Student: The target is a bacterial lipocalin-like domain-containing protein, with this sequence: MKIEKDEVALVGSWVFDGKQVVEDQISKRIHFLISNYLVKLKTDENGWNTLYKDPTDNRYWELIYPNSEVQGGGPQTLMALSEDEAKLKYSFR

The starting binder is a nanobody, numbered sequentially along its chain: QVQLVESGGGLVQAGGSLRLSCAASGFTISGLYAAWYRQAPGKEREWVAAIVGDGSSTKYADSVKGRFTISRDNAKNTVYLQMNSLKPEDTAVYYCYVDDYDQYWGQGTQVTVSA

Co-folded model of the target and the binder:
């Protein structure tokens, strides 16, 4: 399952299904992409955020937790980074 | 001078094997993402395999899973692609790629698989 060239963010959410809080479809897609398609490059200094590479088009993607105060870290967001942004945040080399 | 040099290509019969090598000079590939790509005549360049800098994780395109293995020897500054059970559809120029703040490409090595 590829990422489209015009996609720049996948914003996951947790939703209530009538019984319990569960991941939405975007969160499930994020999990699938990071486990099966994207190539992990680096984790940030605190271990929260992770930089990935899309091997098809060589774009950079960052997995973040925008609501990290929530138990379990909250839902995930996968955000495209420019080459310059990735280099700055993750101190390549 | 910084460069990547592929070797090990050639002509092989279907079902055969080849091992490609990508030797880096002028920089150290240890810790760097590396990958193999290929381009057949009239087609776009496509990703084949990738390996993370410490060698702990590899990923493959669906078309080559189970037949190709990417590996690295950081002490020799080299990335490999072992290609088994080759098919005519694998015929292409194979390119090495390394991502180290700058993106480096090799010049390519021809692989031709005859029926």
């Amino acid at each position: 399952m590829k990422i489209e060239k015009d996609e720049v963010a996948l914003v996951g959410s947790w939703v209530f299904d009538g019984k319990q809080v569960v991941e939405d479809q975007i969160s499930k897609r994020i999990h699938f992409l990071i486990s099966n398609y994207l190539v992990k490059l680096k984790t940030d200094e605190n271990g929260w955020n992770t930089l990935y590479k899309d091997p098809t088009d060589n774009r950079y993607w960052e997995l973040i937790y925008p609501n990290s105060e929530v138990q379990g870290g909250g839902p995930q967001t996968l955000m495209a980074l420019s080459e310059d942004e990735a280099k700055l945040k993750y101190s390549f080399r | 001078q910084v460069q990547l040099v592929e070797s090990g290509g050639g002509l092989v019969q279907a079902g055969g094997s080849l091992r490609l090598s990508c030797a880096a000079s002028g920089f150290t590939i240890s810790g760097l993402y590396a990958a193999w790509y290929r381009q057949a005549p009239g087609k776009e360049r496509e990703w084949v395999a990738a390996i993370v800098g410490d060698g702990s994780s590899t990923k493959y395109a669906d078309s080559v899973k189970g037949r190709f293995t990417i590996s690295r020897d950081n002490a020799k500054n080299t990335v490999y692609l072992q290609m088994n059970s080759l098919k005519p559809e694998d015929t292409a120029v194979y390119y090495c790629y390394v991502d180290d703040y700058d993106q480096y490409w090799g010049q390519g090595t021809q692989v031709t698989v005859s029926a």

Tutor: Every structure and binding effect here is a computed prediction, not a measurement.

Student: With p.Tyr33Arg in the binder's CDR1 and p.Tyr101Val in its CDR3, does it become less sticky toward the target?

Tutor: Yes, it is predicted to be less sticky. Two aromatic rings give way to a positive charge and a small branched side chain. Neither the starting design nor this variant docks reliably, so contacts cannot explain the drop.

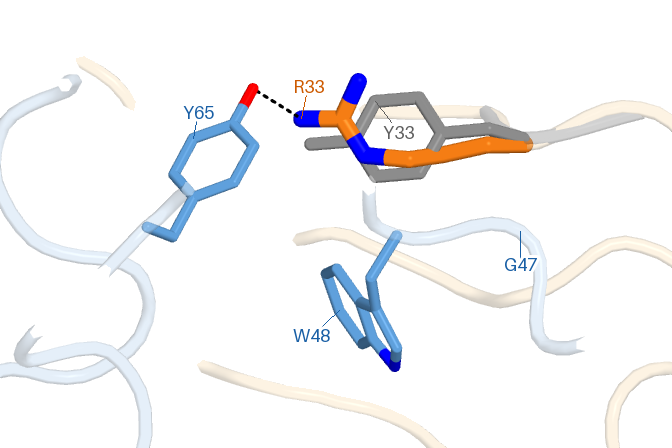
Close-up of p.Tyr33Arg near target Gly47, Trp48 and Tyr65, with the old binder laid onto the new pose, the old side chain gray, the new one orange and target residues blue. In every panel, a dashed line is a polar contact in that particular model; the description keeps to bonds found in a majority of the models.

Student: How do p.Ala34Met, p.Val52Ile, p.Asp99Asn and p.Gln103Arg together rate for affinity?

Tutor: Negative, most likely, by the prediction. They add bulk in CDR1 and CDR2 and make CDR3 more positive, but the binder's position remains uncertain and the cause unclear.

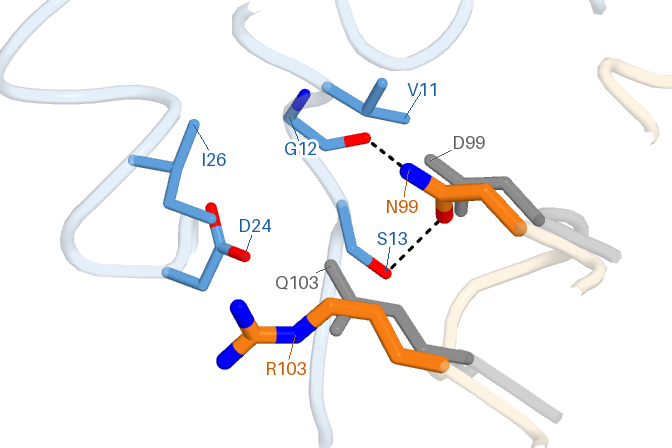
Close-up of p.Asp99Asn and p.Gln103Arg near target Val11, Ser13, Asp24 and Ile26, with the old binder overlaid on the new pose.

Student: Is p.Tyr33Asp a downgrade from the starting design?

Tutor: Yes, a predicted downgrade. A short acid replaces the CDR1 ring, again without a dependable pose to interpret.

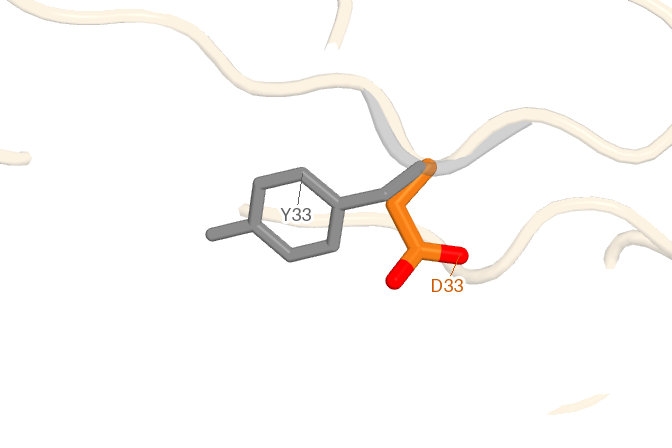
Close-up of p.Tyr33Asp, with the old binder overlaid on the new pose and no target residue close enough to draw.

Student: Does p.Asp99Asn alone weaken or strengthen the grip?

Tutor: It weakens the modelled grip. The mutation removes a CDR3 charge while keeping the shape, but there are no trustworthy contacts to compare. The starting design stays the best so far.

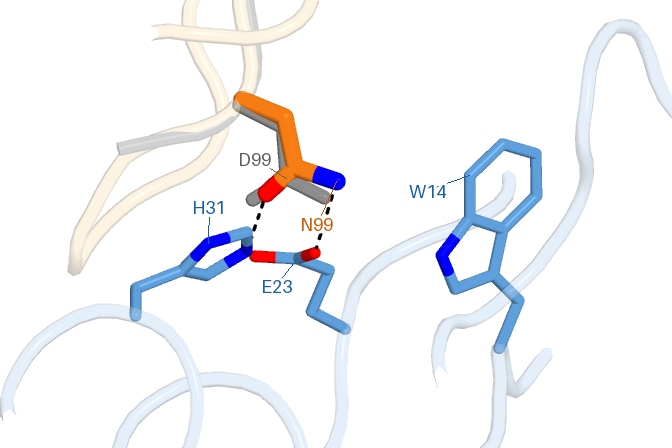
Close-up of p.Asp99Asn near target Trp14, Glu23 and His31, with the old binder overlaid on the new pose.

Student: What is the binding consequence of p.Ser57Asp in CDR2?

Tutor: Enhanced predicted binding, and the mutation is carried forward. The binder now adopts a credible pose: its Tyr33 rests on target Val39, Leu41 and Lys53, and its CDR3 reaches target Lys53, Lys87 and Arg93. Asp57 itself makes no consistent contact. Its negative charge may suit this lysine-rich face, but that is an inference.

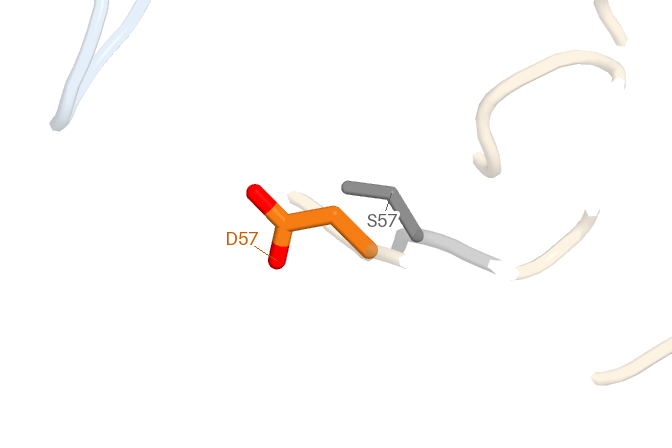
Close-up of p.Ser57Asp, with no target residue near enough to draw.

Student: Does the binder become less sticky with p.Tyr97His, p.Asp99Met, p.Asp100Ser and p.Tyr101Lys?

Tutor: Yes, far less sticky in the prediction, and the pose becomes unreliable. Before these CDR3 mutations, binder Tyr97 hydrogen-bonds to target Lys53, Asp99 forms a salt bridge with that lysine, Asp100 pairs with target Arg93, and Tyr101 lies against target Lys87 and Arg93. Removing acids and adding a lysine opposite these positive residues plausibly hurts, though no single mutation can be blamed.

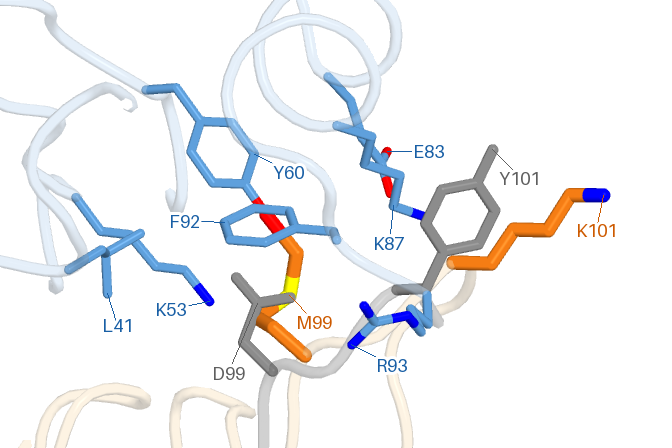
Close-up of p.Asp99Met and p.Tyr101Lys with target Lys53, Tyr60, Lys87 and Arg93.

Student: How would you rate p.Val52Leu with p.Asp99Asn?

Tutor: Strongly negative for predicted affinity, with no convincing pose left. Binder Val52 only grazes target Val39 and Lys40, while Asp99 bonds to target Lys53 and Tyr60. Asparagine cannot form the salt bridge, and leucine may crowd the CDR2 contact, but the effects cannot be separated.

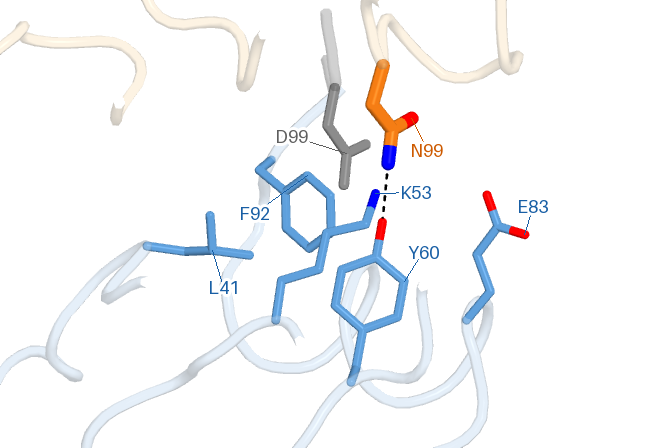
Close-up of p.Asp99Asn with target Leu41, Lys53, Tyr60 and Glu83.

Student: Now that Asp57 is present, is p.Tyr33Asp a downgrade?

Tutor: Yes, a large predicted downgrade, and the docking is no longer dependable. Binder Tyr33 covers target Val39, Leu41 and Lys53. Aspartate probably cannot replace a broad ring on that largely nonpolar surface, even with a lysine nearby.

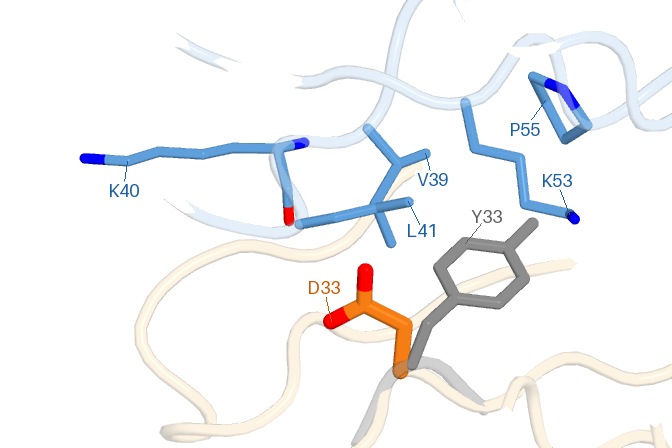
Close-up of p.Tyr33Asp with target Val39, Leu41, Lys53 and Pro55, the variant laid onto the earlier design's pose.

Student: Do p.Val52Ala, p.Ser56Asp, p.Asp57Asn and p.Gln103Arg weaken or strengthen the grip?

Tutor: Neither, the computed grip is essentially unchanged, so they are not kept. In the binder's CDR2, Ala52 brushes the target as valine does, Asp56 finds no lasting partner, and Asn57 settles against target Lys40. In CDR3, Arg103 turns a glancing contact into a salt bridge with target Glu83 and a hydrogen bond to the target's Asn58 backbone. Binder Asp99, however, now sits close to Glu83, and repulsion may offset the gains.

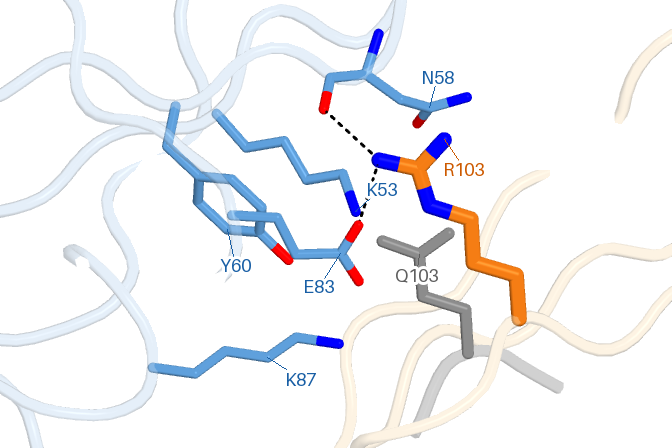
Close-up of p.Gln103Arg with target Lys53, Asn58, Tyr60 and Glu83.

Student: What do p.Gly31Ile and p.Tyr101Asp do to binding?

Tutor: They enhance predicted binding, and both join Asp57 in the best design so far. Binder position 31, in CDR1, has no stable contact before or after. Asp101 gives up the ring's packing on target Lys87 and Arg93 but keeps a hydrogen bond from its own backbone to Lys87. Binder Leu32 and Tyr97 gain packing on target Phe92 and Asn58 respectively, while binder Asp100 loses its salt bridge and Asp99 approaches target Glu83. An acid at 101 may suit its positive neighbours, but neither mutation is tested alone.

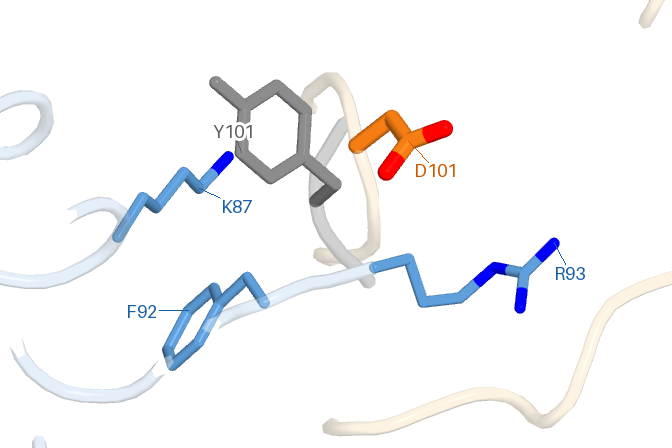
Close-up of p.Tyr101Asp with target Lys87, Phe92 and Arg93.

Student: With p.Ser56Asp alone, is the binder less sticky?

Tutor: Yes, less sticky as modelled. Neither side chain holds a contact, so the effect appears indirect. Binder Trp47 leaves target Tyr37, binder Lys59 leaves target Asn36, and binder Asp57 loses the hydrogen bond it makes to the target's Lys40 backbone in the best design so far. Binder Gln103 gains a hydrogen bond to target Glu83, but binder Asp102 also comes close to that acid.

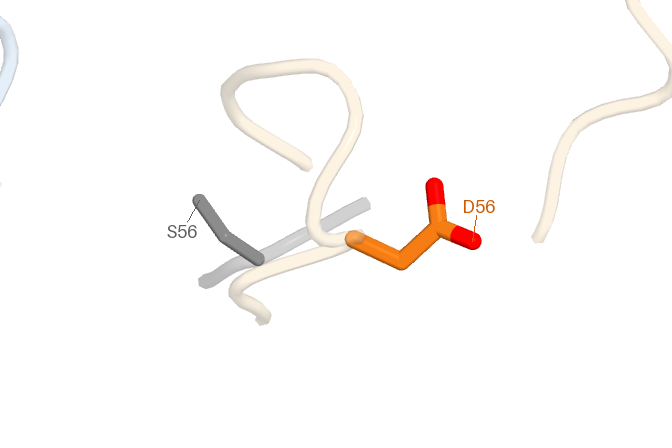
Close-up of p.Ser56Asp, with the old binder overlaid on the new pose and no target residue within drawing range.

Student: Are p.Val52Ala and p.Asp57Ser together positive, negative or null for affinity?

Tutor: Negative, most likely, according to the prediction. Binder Val52 now packs against target Leu41, a contact alanine loses, and Ser57 lacks the hydrogen bond to the target's Lys40 backbone. Binder Leu32 and Lys59 also come away from target Phe92 and Leu38 respectively. The result fits the earlier benefit of Asp57, though it does not isolate it.

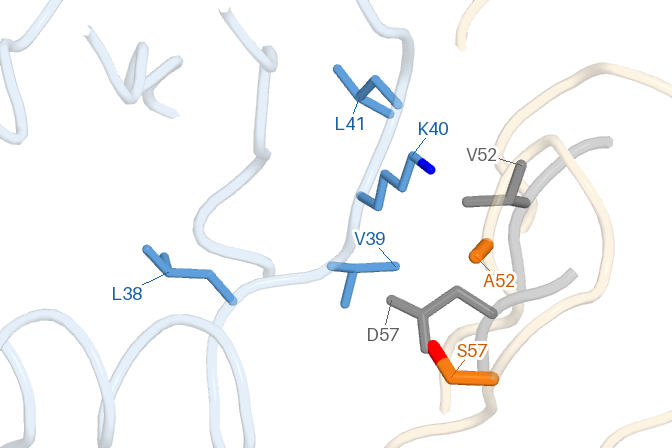
Close-up of p.Val52Ala and p.Asp57Ser with target Leu38, Val39, Lys40 and Leu41.

Student: Is the variant with p.Ile29Ser, p.Leu32Phe, p.Asp57Tyr and p.Asp99Leu a downgrade?

Tutor: Yes, a computed downgrade. In the binder's CDR1, position 29 stays out of contact, while Phe32 extends the packing from target Phe92 to Leu41 and Arg93. Binder Tyr57 keeps the bond to the target backbone and lies against target Val39 and Lys40. Binder Leu99 trades salt bridges with target Lys53 and Lys87 for packing on target Tyr60 and Phe92. Elsewhere, binder Trp47 loses target Tyr37, and binder Asp62 loses its salt bridge with target Lys2. The added bulk may unsettle the wider fit.

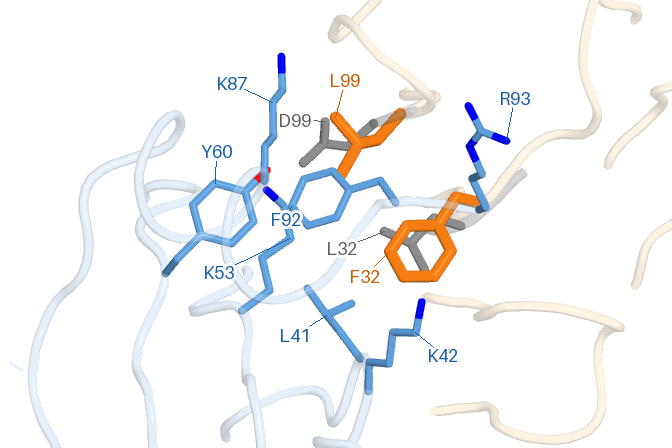
Close-up of p.Asp99Leu and p.Leu32Phe with target Leu41, Lys53, Tyr60, Phe92 and Arg93.

Student: What happens to the grip with p.Ser30Lys, p.Asp57Leu, p.Asp102Glu and p.Gln103Glu?

Tutor: It is predicted to weaken greatly. Binder Lys30 skims target Arg93, and Glu102, like the aspartate, skims target Lys87. Binder Leu57 touches target Lys40 but cannot hydrogen-bond through its side chain. Binder Glu103 gains a salt bridge to target Lys53 at the price of sitting near target Glu83. Binder Trp47 and Lys59 both lose their packing on target Tyr37. Repulsion and lost contacts could each contribute.

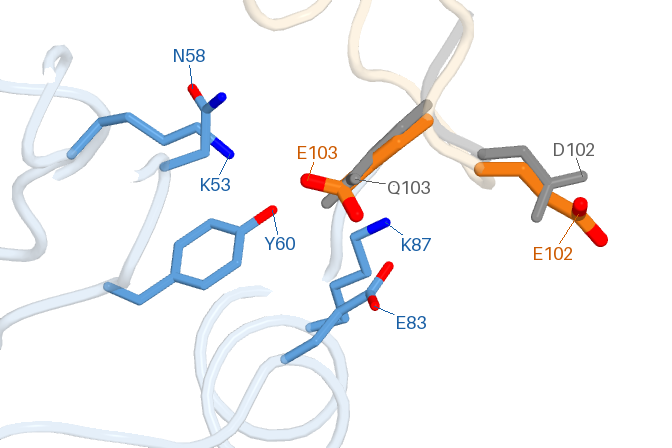
Close-up of p.Gln103Glu and p.Asp102Glu with target Lys53, Tyr60, Glu83 and Lys87.

Student: How do p.Val52Ala, p.Asp54Glu, p.Ser56Asp and p.Asp99Ala affect binding?

Tutor: Predicted binding is enhanced, and all are carried forward. Binder Ala52 touches the target only lightly, and Glu54 and Asp56, also in CDR2, make no steady contact. Binder Ala99 gives up the salt bridges to target Lys53 and Lys87 and the hydrogen bond to target Tyr60, but also removes a negative charge beside target Glu83. Binder Leu32 loses target Phe92, and Tyr97 its bond to target Lys53. In exchange, binder Tyr33 reaches target Pro55, and binder Lys59 gains target Ser35 and the backbone of Ile34.

Smaller side chains and less repulsion may let the binder seat better, but the credit belongs to the combination. Asp56 is unfavorable alone, so context evidently matters.

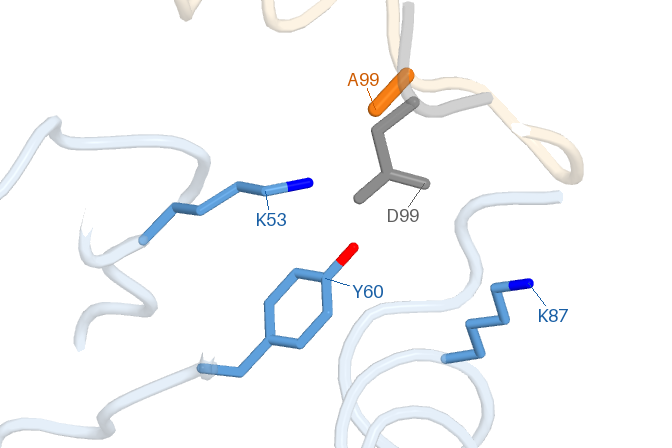
Close-up of p.Asp99Ala with target Lys53, Tyr60 and Lys87.

Student: Does p.Tyr97Phe make the binder less sticky?

Tutor: No, it is predicted to be about equally sticky, and tyrosine stays. Binder Tyr97 now only brushes target Lys53 and Asn58, and phenylalanine still brushes Asn58. With its hydrogen bond already gone, the hydroxyl seems to add little.

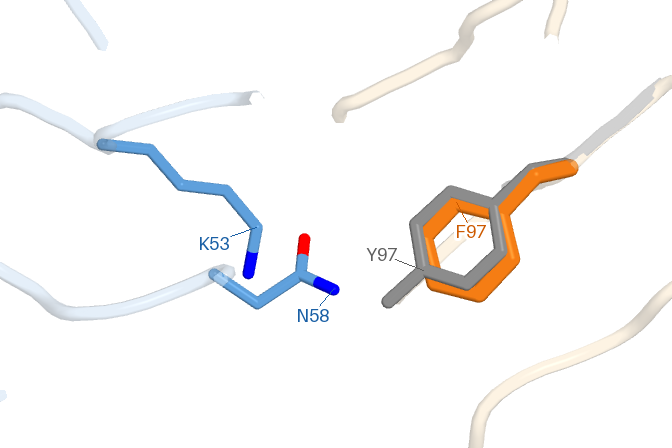
Close-up of p.Tyr97Phe with target Lys53 and Asn58.

Student: How does p.Tyr33Glu rate for affinity?

Tutor: Strongly negative in the prediction, and the pose cannot be trusted. Binder Tyr33 spans target Val39, Leu41, Lys53 and Pro55. Glutamate reaches further than aspartate yet also fares badly, suggesting that this patch needs a broad, uncharged surface.

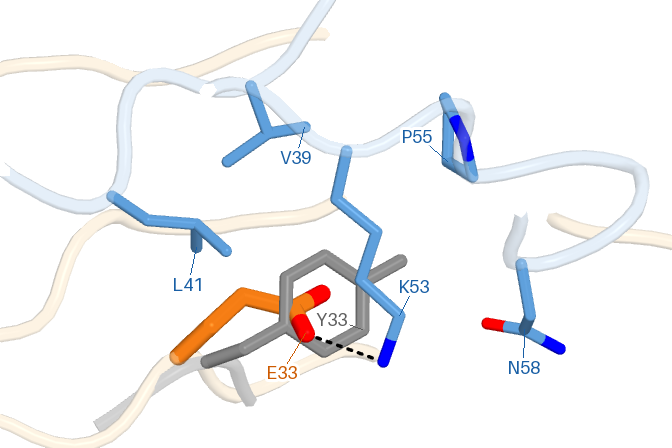
Close-up of p.Tyr33Glu with target Val39, Leu41, Lys53 and Pro55.

Student: Which design is best overall?

Tutor: The one carrying p.Gly31Ile, p.Val52Ala, p.Asp54Glu, p.Ser56Asp, p.Ser57Asp, p.Asp99Ala and p.Tyr101Asp. Its predicted binding is far better than the starting design's, with moderate confidence in the interface. Its sequence is: QVQLVESGGGLVQAGGSLRLSCAASGFTISILYAAWYRQAPGKEREWVAAIAGEGDDTKYADSVKGRFTISRDNAKNTVYLQMNSLKPEDTAVYYCYVADDDQYWGQGTQVTVSA

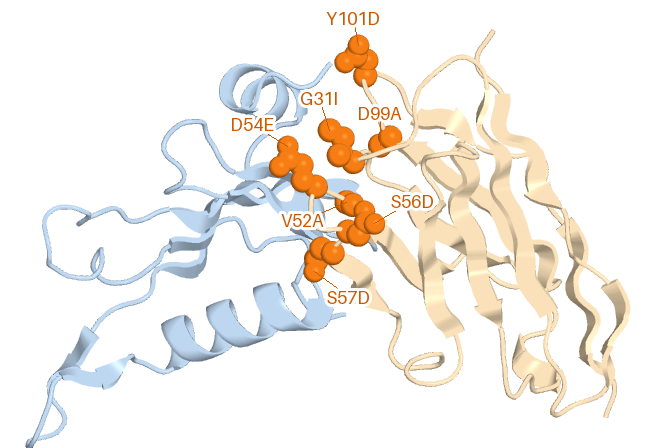
The whole final complex, with the target pale blue, the binder pale orange and side chains that differ from the start as orange spheres.

Student: What does this target want from a binder?

Tutor: The predictions favor keeping the aromatic ring of binder Tyr33 over target Val39, Leu41, Lys53 and Pro55. Beside it, the binder's framework Trp47 packs on target Tyr37 and Pro55, binder Tyr37 hydrogen-bonds to that proline's backbone, and binder Ala50 meets target Val39.

They also favor well-placed polar side chains. Binder Asp57 bonds to the target's Lys40 backbone, the long Lys59 lies along target Ile34 to Val39 and bonds to the backbone there, and framework Asp62 pairs with target Lys2. Binder Asp101 holds target Lys87 and Arg93, largely through hydrogen bonds involving backbone atoms. Small residues at binder positions 52 and 99 work within the final combination.

The predictions argue against charged replacements for Tyr33 and, more tentatively, against acids crowding target Glu83 or a more positive CDR3 facing target Lys87 and Arg93. Extra packing or a new salt bridge is not enough in variants that also lose the contacts around target Tyr37.